User: What surface does this nanobody cover on its target, a TNase-like domain-containing protein?

Target: MNTMKKQKFVYEAKVLDIHDGDTISIEIDLGFQMRFTDKVRFYGINAPELKIRNEKNKMTENPLGTKTLNTVKEFIKIGDVITIETIKDKKEKYGRYLANVYVLLDDRQICLNDYLLNNGLAVPMKY

Starting binder: QVQLVESGGGMVQPGGSLRLSCAASGFIFLLYNMSWVRRAPGKGPEWVSTIITPGGTTDYADSVKGRFTISRDNAKNTLYLQMNSLKPEDTALYYCAKPVVIGGEFEYYWGQGTQVTVSS

In silico complex, binder last:
């Protein structure tokens, strides 16, 4: 296996759905009457699960996961066009693209992945 | 360097109101969710409220819901806590808190605090 450099591709993507704190569905207009639709996982972070098992081994709501999801929904609405930067990594066993997701906060473009990490809403992802 | 300076505390009778302020500097205030934390005499820190930057979404400890309102002015780098219907159990040193991640663990930077005393 050679040591190929990761390539980063930047796209304008329409948000189709927000699944949890680190996963969204998007559509990219590639031109030439071609559209790409897939799920994107936020690169480098892992959001808390929306449900967890309690001490009695029962599934219950995880407030930490809900807090992260709600924060993402503060930045992104279904139908929004956002900027993503895909990280084409050979790792995706399940074929999901990893991406940095960029949003506007006031008049400033920020990386939502980093925002979630720096505010304790997600933890670093180990690959 | 991060600086958080709380003010607006004081003595007030039960049922009274106070407005706390926190002047922030040394970091880009807009990028951080901010919190109020309090410490009653002889007790450990108790989370009071958090405000999330983008939409001003707020969350409160059950003990203060309906009585306290957190807000922020991002242009002035200032965090606020409006405290109404104050009770003796609200007596505490109130701190403004900024998140920080150290070694993968989530921590807070604190200010010096401002004293709130609720008594007859």
């Amino acid at each position: 296996m050679n040591t190929m450099k990761k390539q980063k591709f930047v796209y304008e993507a329409k948000v189709l759905d927000i699944h949890d704190g680190d996963t969204i569905s998007i559509e990219i207009d590639l031109g030439f009457q071609m559209r790409f639709t897939d799920k994107v996982r936020f690169y480098g972070i892992n959001a808390p699960e929306l449900k967890i098992r309690n001490e009695k081994n029962k599934m219950t709501e995880n407030p930490l996961g809900t807090k992260t999801l709600n924060t993402v929904k503060e930045f992104i609405k279904i139908g929004d066009v956002i900027t993503i930067e895909t990280i084409k990594d050979k790792k995706e066993k399940y074929g999901r693209y990893l991406a940095n997701v960029y949003v506007l906060l006031d008049d400033r473009q920020i990386c939502l992945n980093d925002y979630l990490l720096n505010n304790g809403l997600a933890v670093p992802m180990k690959y | 360097q991060v600086q958080l300076v709380e003010s607006g505390g004081g003595m007030v009778q039960p049922g009274g109101s106070l407005r706390l302020s926190c002047a922030a500097s040394g970091f880009i205030f807009l990028l951080y969710n901010m919190s109020w934390v309090r410490r009653a005499p002889g007790k450990g820190p108790e989370w009071v409220s958090t405000i999330i930057t983008p939409g001003g979404t707020t969350d409160y400890a059950d003990s203060v819901k309906g009585r306290f309102t957190i807000s922020r002015d991002n242009a002035k780098n200032t965090l606020y806590l409006q405290m109404n219907s104050l009770k003796p159990e609200d007596t505490a040193l109130y701190y403004c808190a900024k998140p920080v991640v150290i070694g993968g663990e989530f921590e807070y930077y604190w200010g010096q605090g401002t004293q709130v005393t609720v008594s007859s």

Model: It covers a mixed polar and nonpolar patch: target E74, F75, Y115 and N119 in helices, L105 on a strand, and D106 and G120 in loops. Numbering is sequential along each chain, with no antibody scheme. All structures and binding outcomes here come from computation, and none is measured.

User: The first step is L30R and N33S in CDR1, with P54R in CDR2. Binder L30 rests on target L105 and D106, N33 hydrogen-bonds to target Y115 and N119, and P54 covers target E74 and F75. What happens?

Model: Predicted affinity falls, and the variant has no reliable pose. Two long, charged arginines may be poor substitutes for nonpolar packing, though the shorter serine could also contribute.

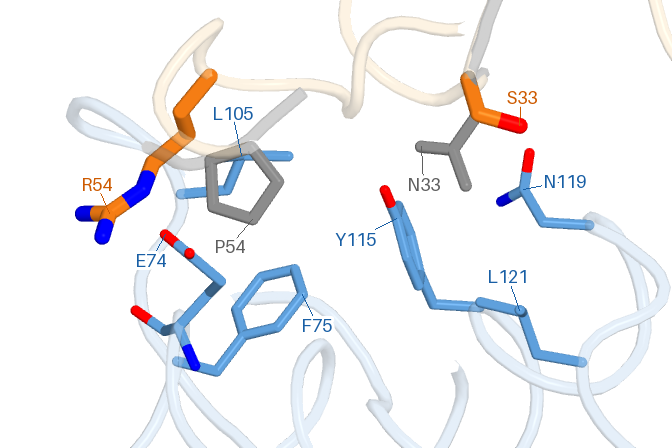
N33S and P54R overlaid on the earlier pose near target E74, F75, Y115 and N119, with old side chains gray, new ones orange and target residues blue. Throughout, dashed lines are the polar contacts of just the one model drawn; the text follows the consensus of the predictions, so the two can differ.

User: What about L30E with N33K? Again the leucine starts against target L105 and D106, and the asparagine against Y115 and N119.

Model: The pair is expected to hurt, and the binder's placement becomes uncertain. Glutamate might be repelled by target D106, and lysine might be costly to bury.

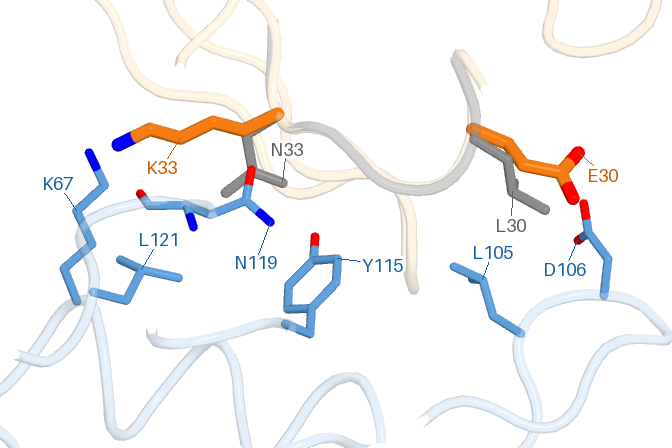
N33K and L30E laid onto the earlier pose, near target L105, D106, Y115 and N119.

User: Binder T57 in CDR2 hydrogen-bonds to target E74, and F106 in CDR3 lies against target N119 and G120. How do T57S and F106N fare?

Model: Predicted affinity decreases, so the starting design stays. No dependable pose emerges, but a small amide probably cannot replace the ring's broad contact.

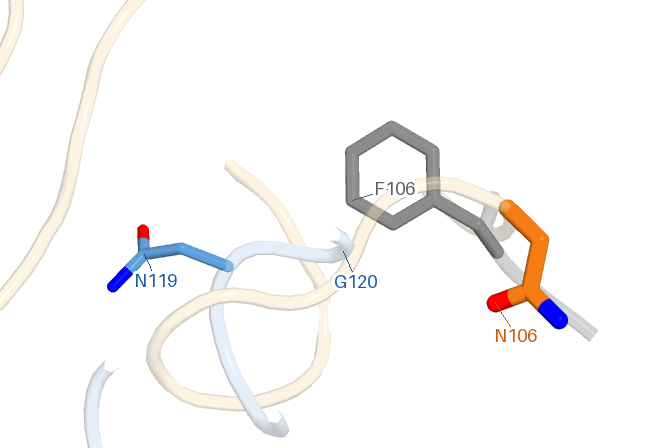
F106N superimposed on the earlier pose, beside target N119 and G120.

User: Next come L30I and I52S. Binder L30 touches target L105 and D106, while I52 in CDR2 only grazes target T71 and Y115.

Model: Predicted affinity rises, and both edits carry forward. I30 meets target L105 and R108, and S52 hydrogen-bonds to target E74. Binder T53 also gains packing and a backbone hydrogen bond with target Y115. Trading loosely used bulk for a hydroxyl beside a carboxylate plausibly helps, although neither edit is tested alone.

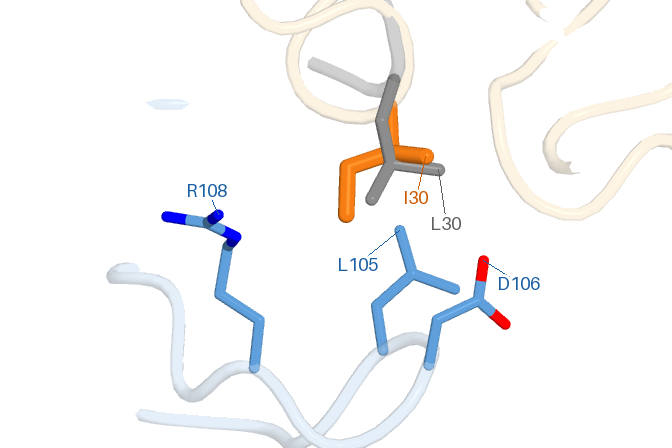
L30I beside target L105, D106 and R108.

User: And N33I with G55L? Binder N33 bonds to target Y115 and, through the backbone, N119. G55 in CDR2 hardly reaches target E74.

Model: Predicted affinity increases sharply, making this the best design so far. I33 loses the bond to target Y115 but keeps the backbone bond and packing at N119, while L55 lies against target E74. Binder I30 regains target D106, and T53 loses its packing on target L105 and Y115. Added nonpolar surface may explain the gain, with the credit belonging to the pair.

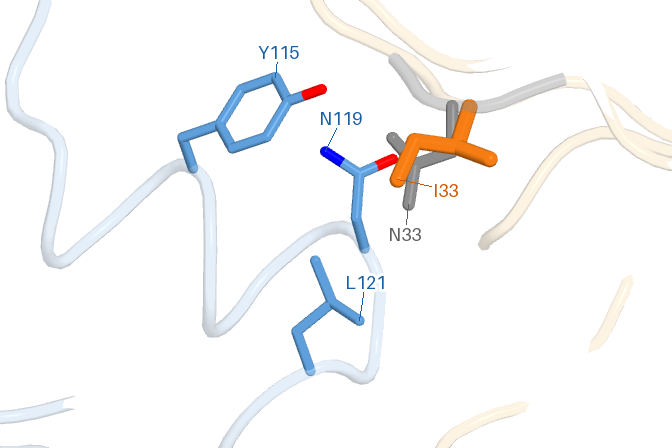
N33I among target Y115, N119 and L121.

User: Binder I33 and P99, in CDR3, both press against target N119. What do I33T and P99G do?

Model: They are expected to hurt badly, leaving no trustworthy pose. Threonine offers less nonpolar surface, and glycine may loosen a loop that proline holds in shape.

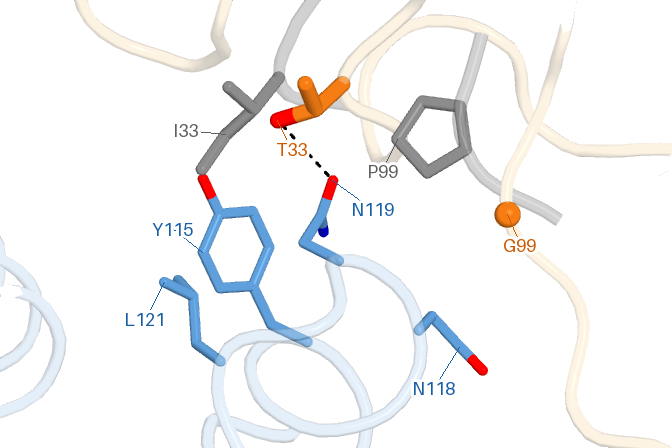
I33T and P99G near target Y115, N118 and N119.

User: How about Y32W with F106Y? Binder Y32 in CDR1 brushes target N118 and N119, and F106 covers target N119 and G120.

Model: Predicted affinity falls steeply, with no clear pose to explain why. Both positions remain aromatic, but the larger ring or the extra hydroxyl may not fit.

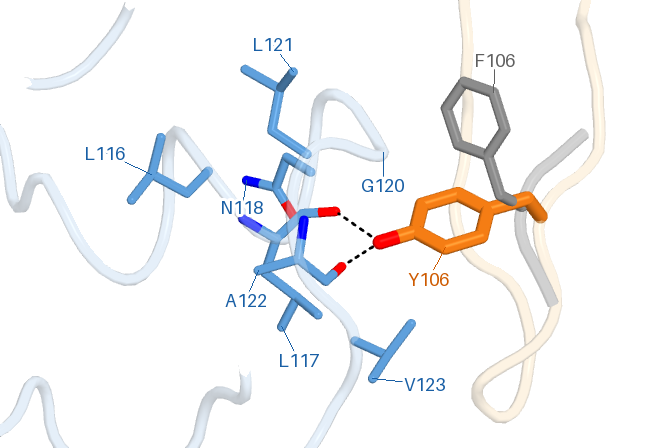
F106Y surrounded by target L117, N118, G120 and L121.

User: This step combines I28V, P54T and T57N. Binder I28 in CDR1 skims target R108, P54 sits on target E74, F75 and L105, and T57 bonds to target E74.

Model: These edits are expected to reduce affinity greatly. The new contacts are uncertain, but losing proline's rigidity while changing a hydrogen-bonding partner could unsettle CDR2.

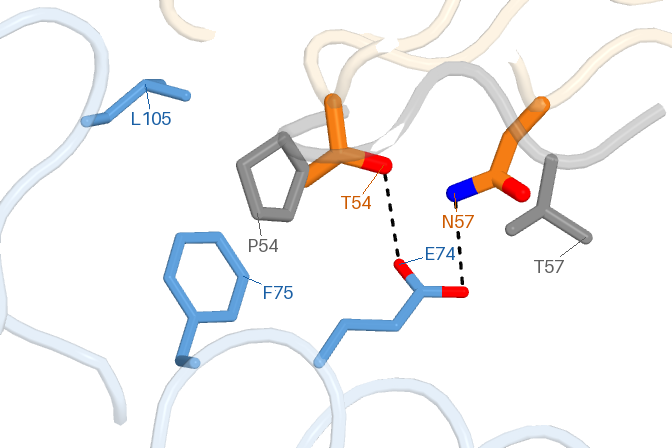
P54T and T57N by target E74, F75 and L105.

User: What if I28K and T57H replace that same light touch on target R108 and hydrogen bond to target E74?

Model: Predicted affinity decreases sharply, and the binder cannot be placed with confidence. Lysine may be repelled by target R108, and histidine's ring may not reproduce threonine's bonding geometry.

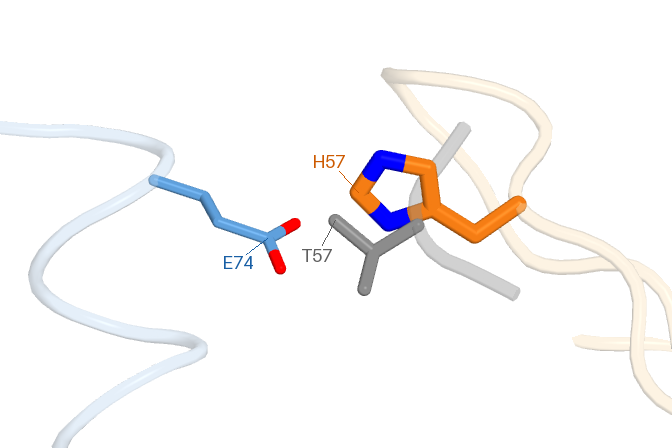
T57H next to target E74.

User: In CDR1, I30 contacts target L105 and D106, while L31 touches target I110 and has a backbone bond to N119. What follows from I30E and L31I?

Model: They are expected to hurt a great deal, and no convincing pose results. Glutamate again brings negative charge near target D106, while isoleucine's branch close to the backbone might disturb the bond to target N119.

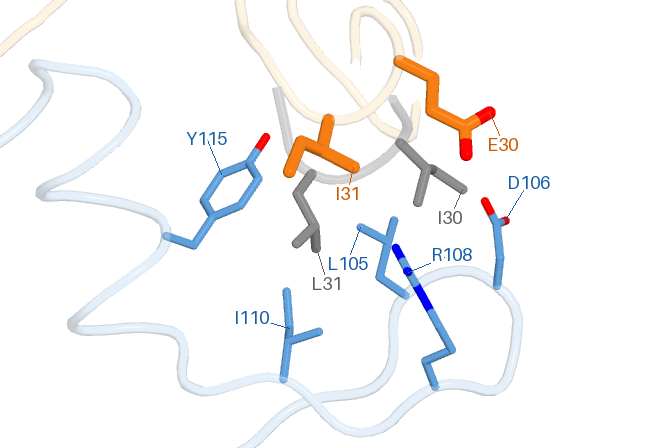
L31I and I30E near target L105, D106, R108 and I110.

User: Consider V100Q, V101I and E107Q in CDR3. Binder V101 lightly touches target L117 and N118, and the other two have no lasting contact.

Model: Together they are expected to enhance affinity, and all three join the best design so far. Q100 grazes target N118, I101 keeps the same faint contacts, and Q107 still has no steady partner. Binder T53 regains target L105 but loses its backbone bond to Y115, and I30 leaves target D106. These contacts do not explain the gain.

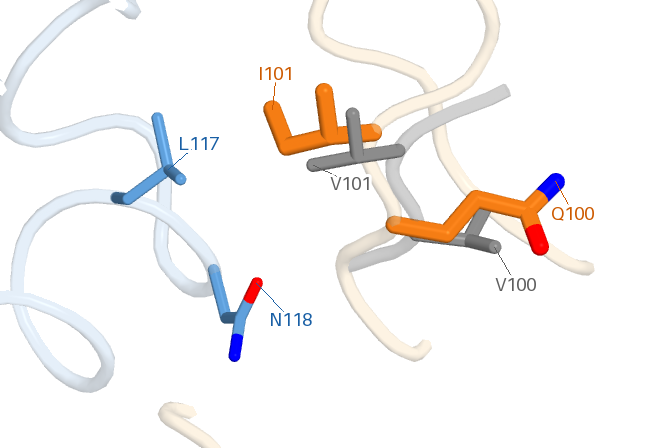
V101I and V100Q beside target L117 and N118.

User: What of I28D with I33W? Binder I28 just reaches target R108, and I33 now rests on target Y115 and N119.

Model: Predicted affinity is about unchanged, so neither edit is kept. D28 forms a salt bridge with target R108. W33 touches target K67, N119 and L121, hydrogen-bonds to Y115 and keeps the backbone bond. Nearby, binder T53 rearranges its contacts and P54 loses target E74, so gains and losses may cancel.

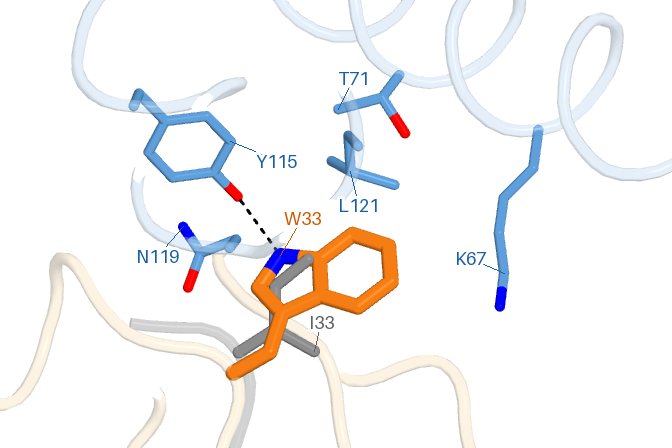
I33W among target K67, Y115, N119 and L121.

User: And I33N with G104K? Binder I33 lies on target Y115 and N119, and G104 in CDR3 scarcely meets target P124.

Model: Predicted affinity falls. N33 restores its hydrogen bond to target Y115, and K104 leans on target P124. That bond may not repay the cost of removing water from an amide, though lysine could share the blame.

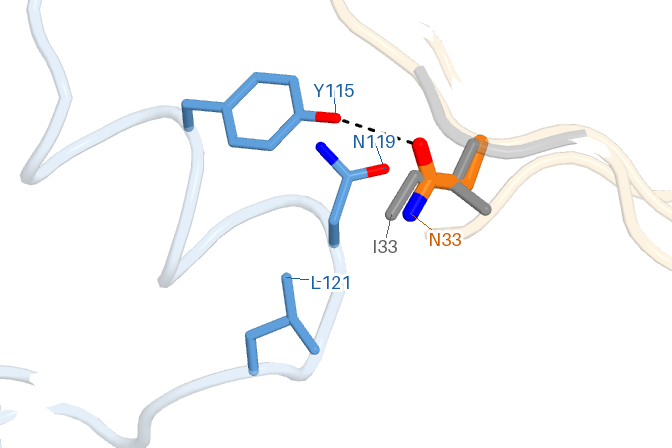
I33N near target Y115, N119 and L121.

User: Now take I33Q, T53F and F106L. Binder I33 contacts target Y115 and N119, T53 touches target L105 and bonds to Y115, and F106 spans target N119 and G120.

Model: This set is expected to reduce affinity severely. Q33 holds target N119 but no longer packs against Y115. F53 reaches target L105 and D106, bonding to Y115 only through the backbone. L106 retains just target G120. Thinner coverage of target Y115 and N119 is a plausible cause.

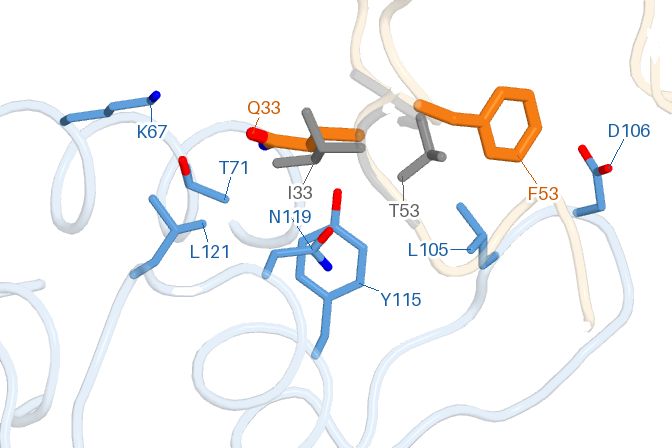
I33Q and T53F near target L105, D106, Y115 and N119.

User: Binder I30 sits against target L105 and R108, and T53 against target L105 with a bond to Y115. How do I30K and T53V compare?

Model: Predicted affinity decreases greatly. K30 puts a positive charge close to target R108. V53 touches target Y115 but has no hydroxyl to bond with, and binder I33 shifts from target Y115 to L121. Repulsion and the missing bond probably both matter.

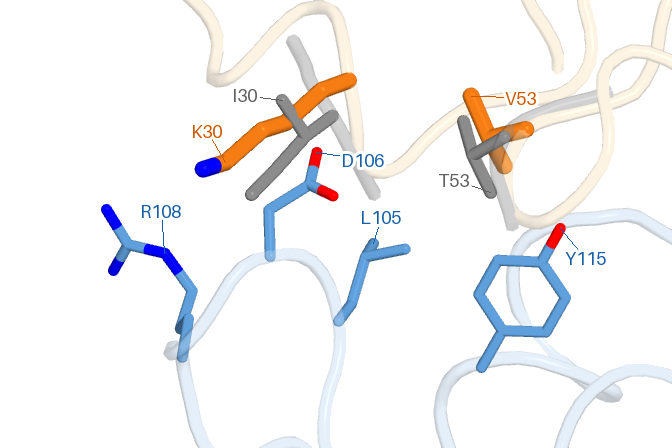
I30K and T53V by target L105, R108 and Y115.

User: Suppose I33T, T53F and T57S come together. The old residues contact target Y115 and N119, L105 and Y115, and E74, respectively.

Model: They are expected to hurt heavily, with no reliable pose. Each also appears in an earlier losing combination, so the cause is unresolved, but less packing at binder position 33 and extra bulk at 53 are candidates.

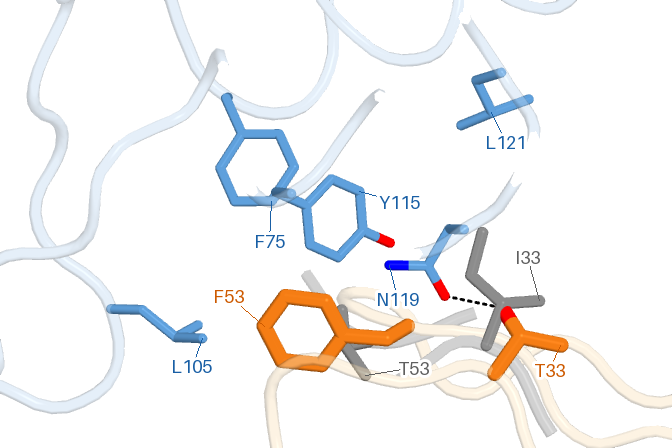
I33T and T53F near target F75, L105, Y115 and N119.

User: What about Y32N and Q100T? Binder Y32 brushes target N118 and N119, and Q100 brushes target N118.

Model: Predicted affinity decreases. N32 grazes only target N119, T100 still skims target N118, and binder I30 picks up target D106. Such small shifts offer no clear explanation.

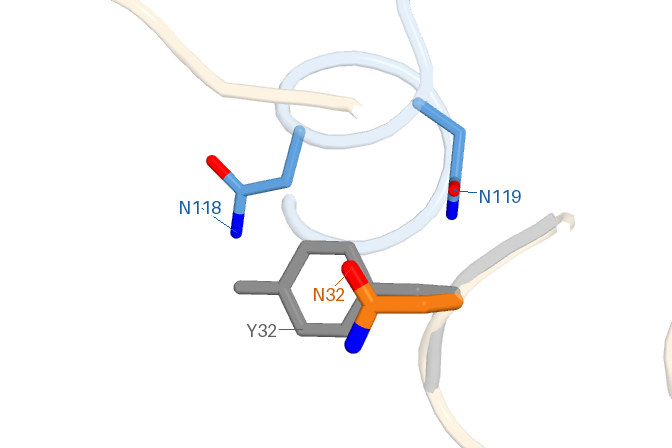
Y32N beside target N118 and N119.

User: And I33N paired with F106L? Binder I33 starts on target Y115 and N119, and F106 on target N119 and G120.

Model: Predicted affinity falls sharply. N33 bonds to target Y115 again, while L106 keeps target G120 and loses N119. The drop exceeds that of I33N with G104K, which suggests that the phenylalanine ring matters.

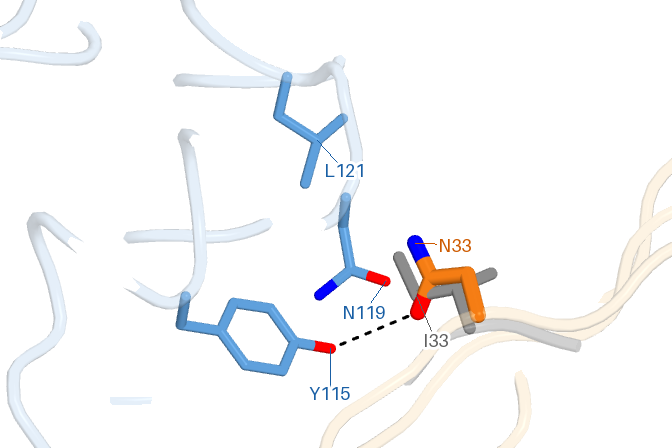
I33N with target Y115, N119 and L121.

User: Which design is best overall?

Model: It carries L30I, N33I, I52S, G55L, V100Q, V101I and E107Q. Its predicted affinity is far above that of the starting binder, and its modelled interface is moderately confident.

Final binder: QVQLVESGGGMVQPGGSLRLSCAASGFIFILYIMSWVRRAPGKGPEWVSTISTPLGTTDYADSVKGRFTISRDNAKNTLYLQMNSLKPEDTALYYCAKPQIIGGEFQYYWGQGTQVTVSS

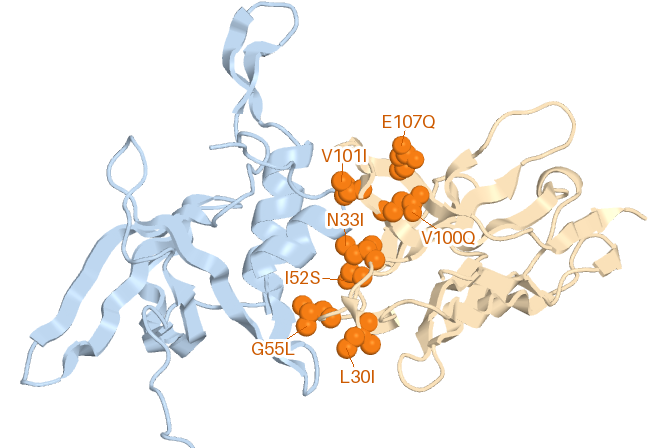
The whole final complex, with the target pale blue, the binder pale orange and side chains that differ from the start as orange spheres.

User: So what does this target want from a binder?

Model: The predictions favor nonpolar packing around a few hydrogen bonds, although the edits come in groups, so each preference is an inference. In CDR1, that means I30 against target L105 and R108, L31 against target I110, and I33 over target Y115 and N119, with backbone bonds from both 31 and 33 to target N119. Tryptophan at 33 is tolerated alongside I28D.

In CDR2, they favor small hydroxyl side chains, S52 and T57 toward target E74 and T53 toward target Y115, with P54 and L55 packing around target E74. In CDR3, they favor P99 on target N119 and phenylalanine at 106 across target N119 and G120.

Combinations that put a charge at binder position 30, put a small or flexible polar residue at 33, or replace T53, P54, T57 or F106 all lower predicted affinity, even when the substitution looks conservative.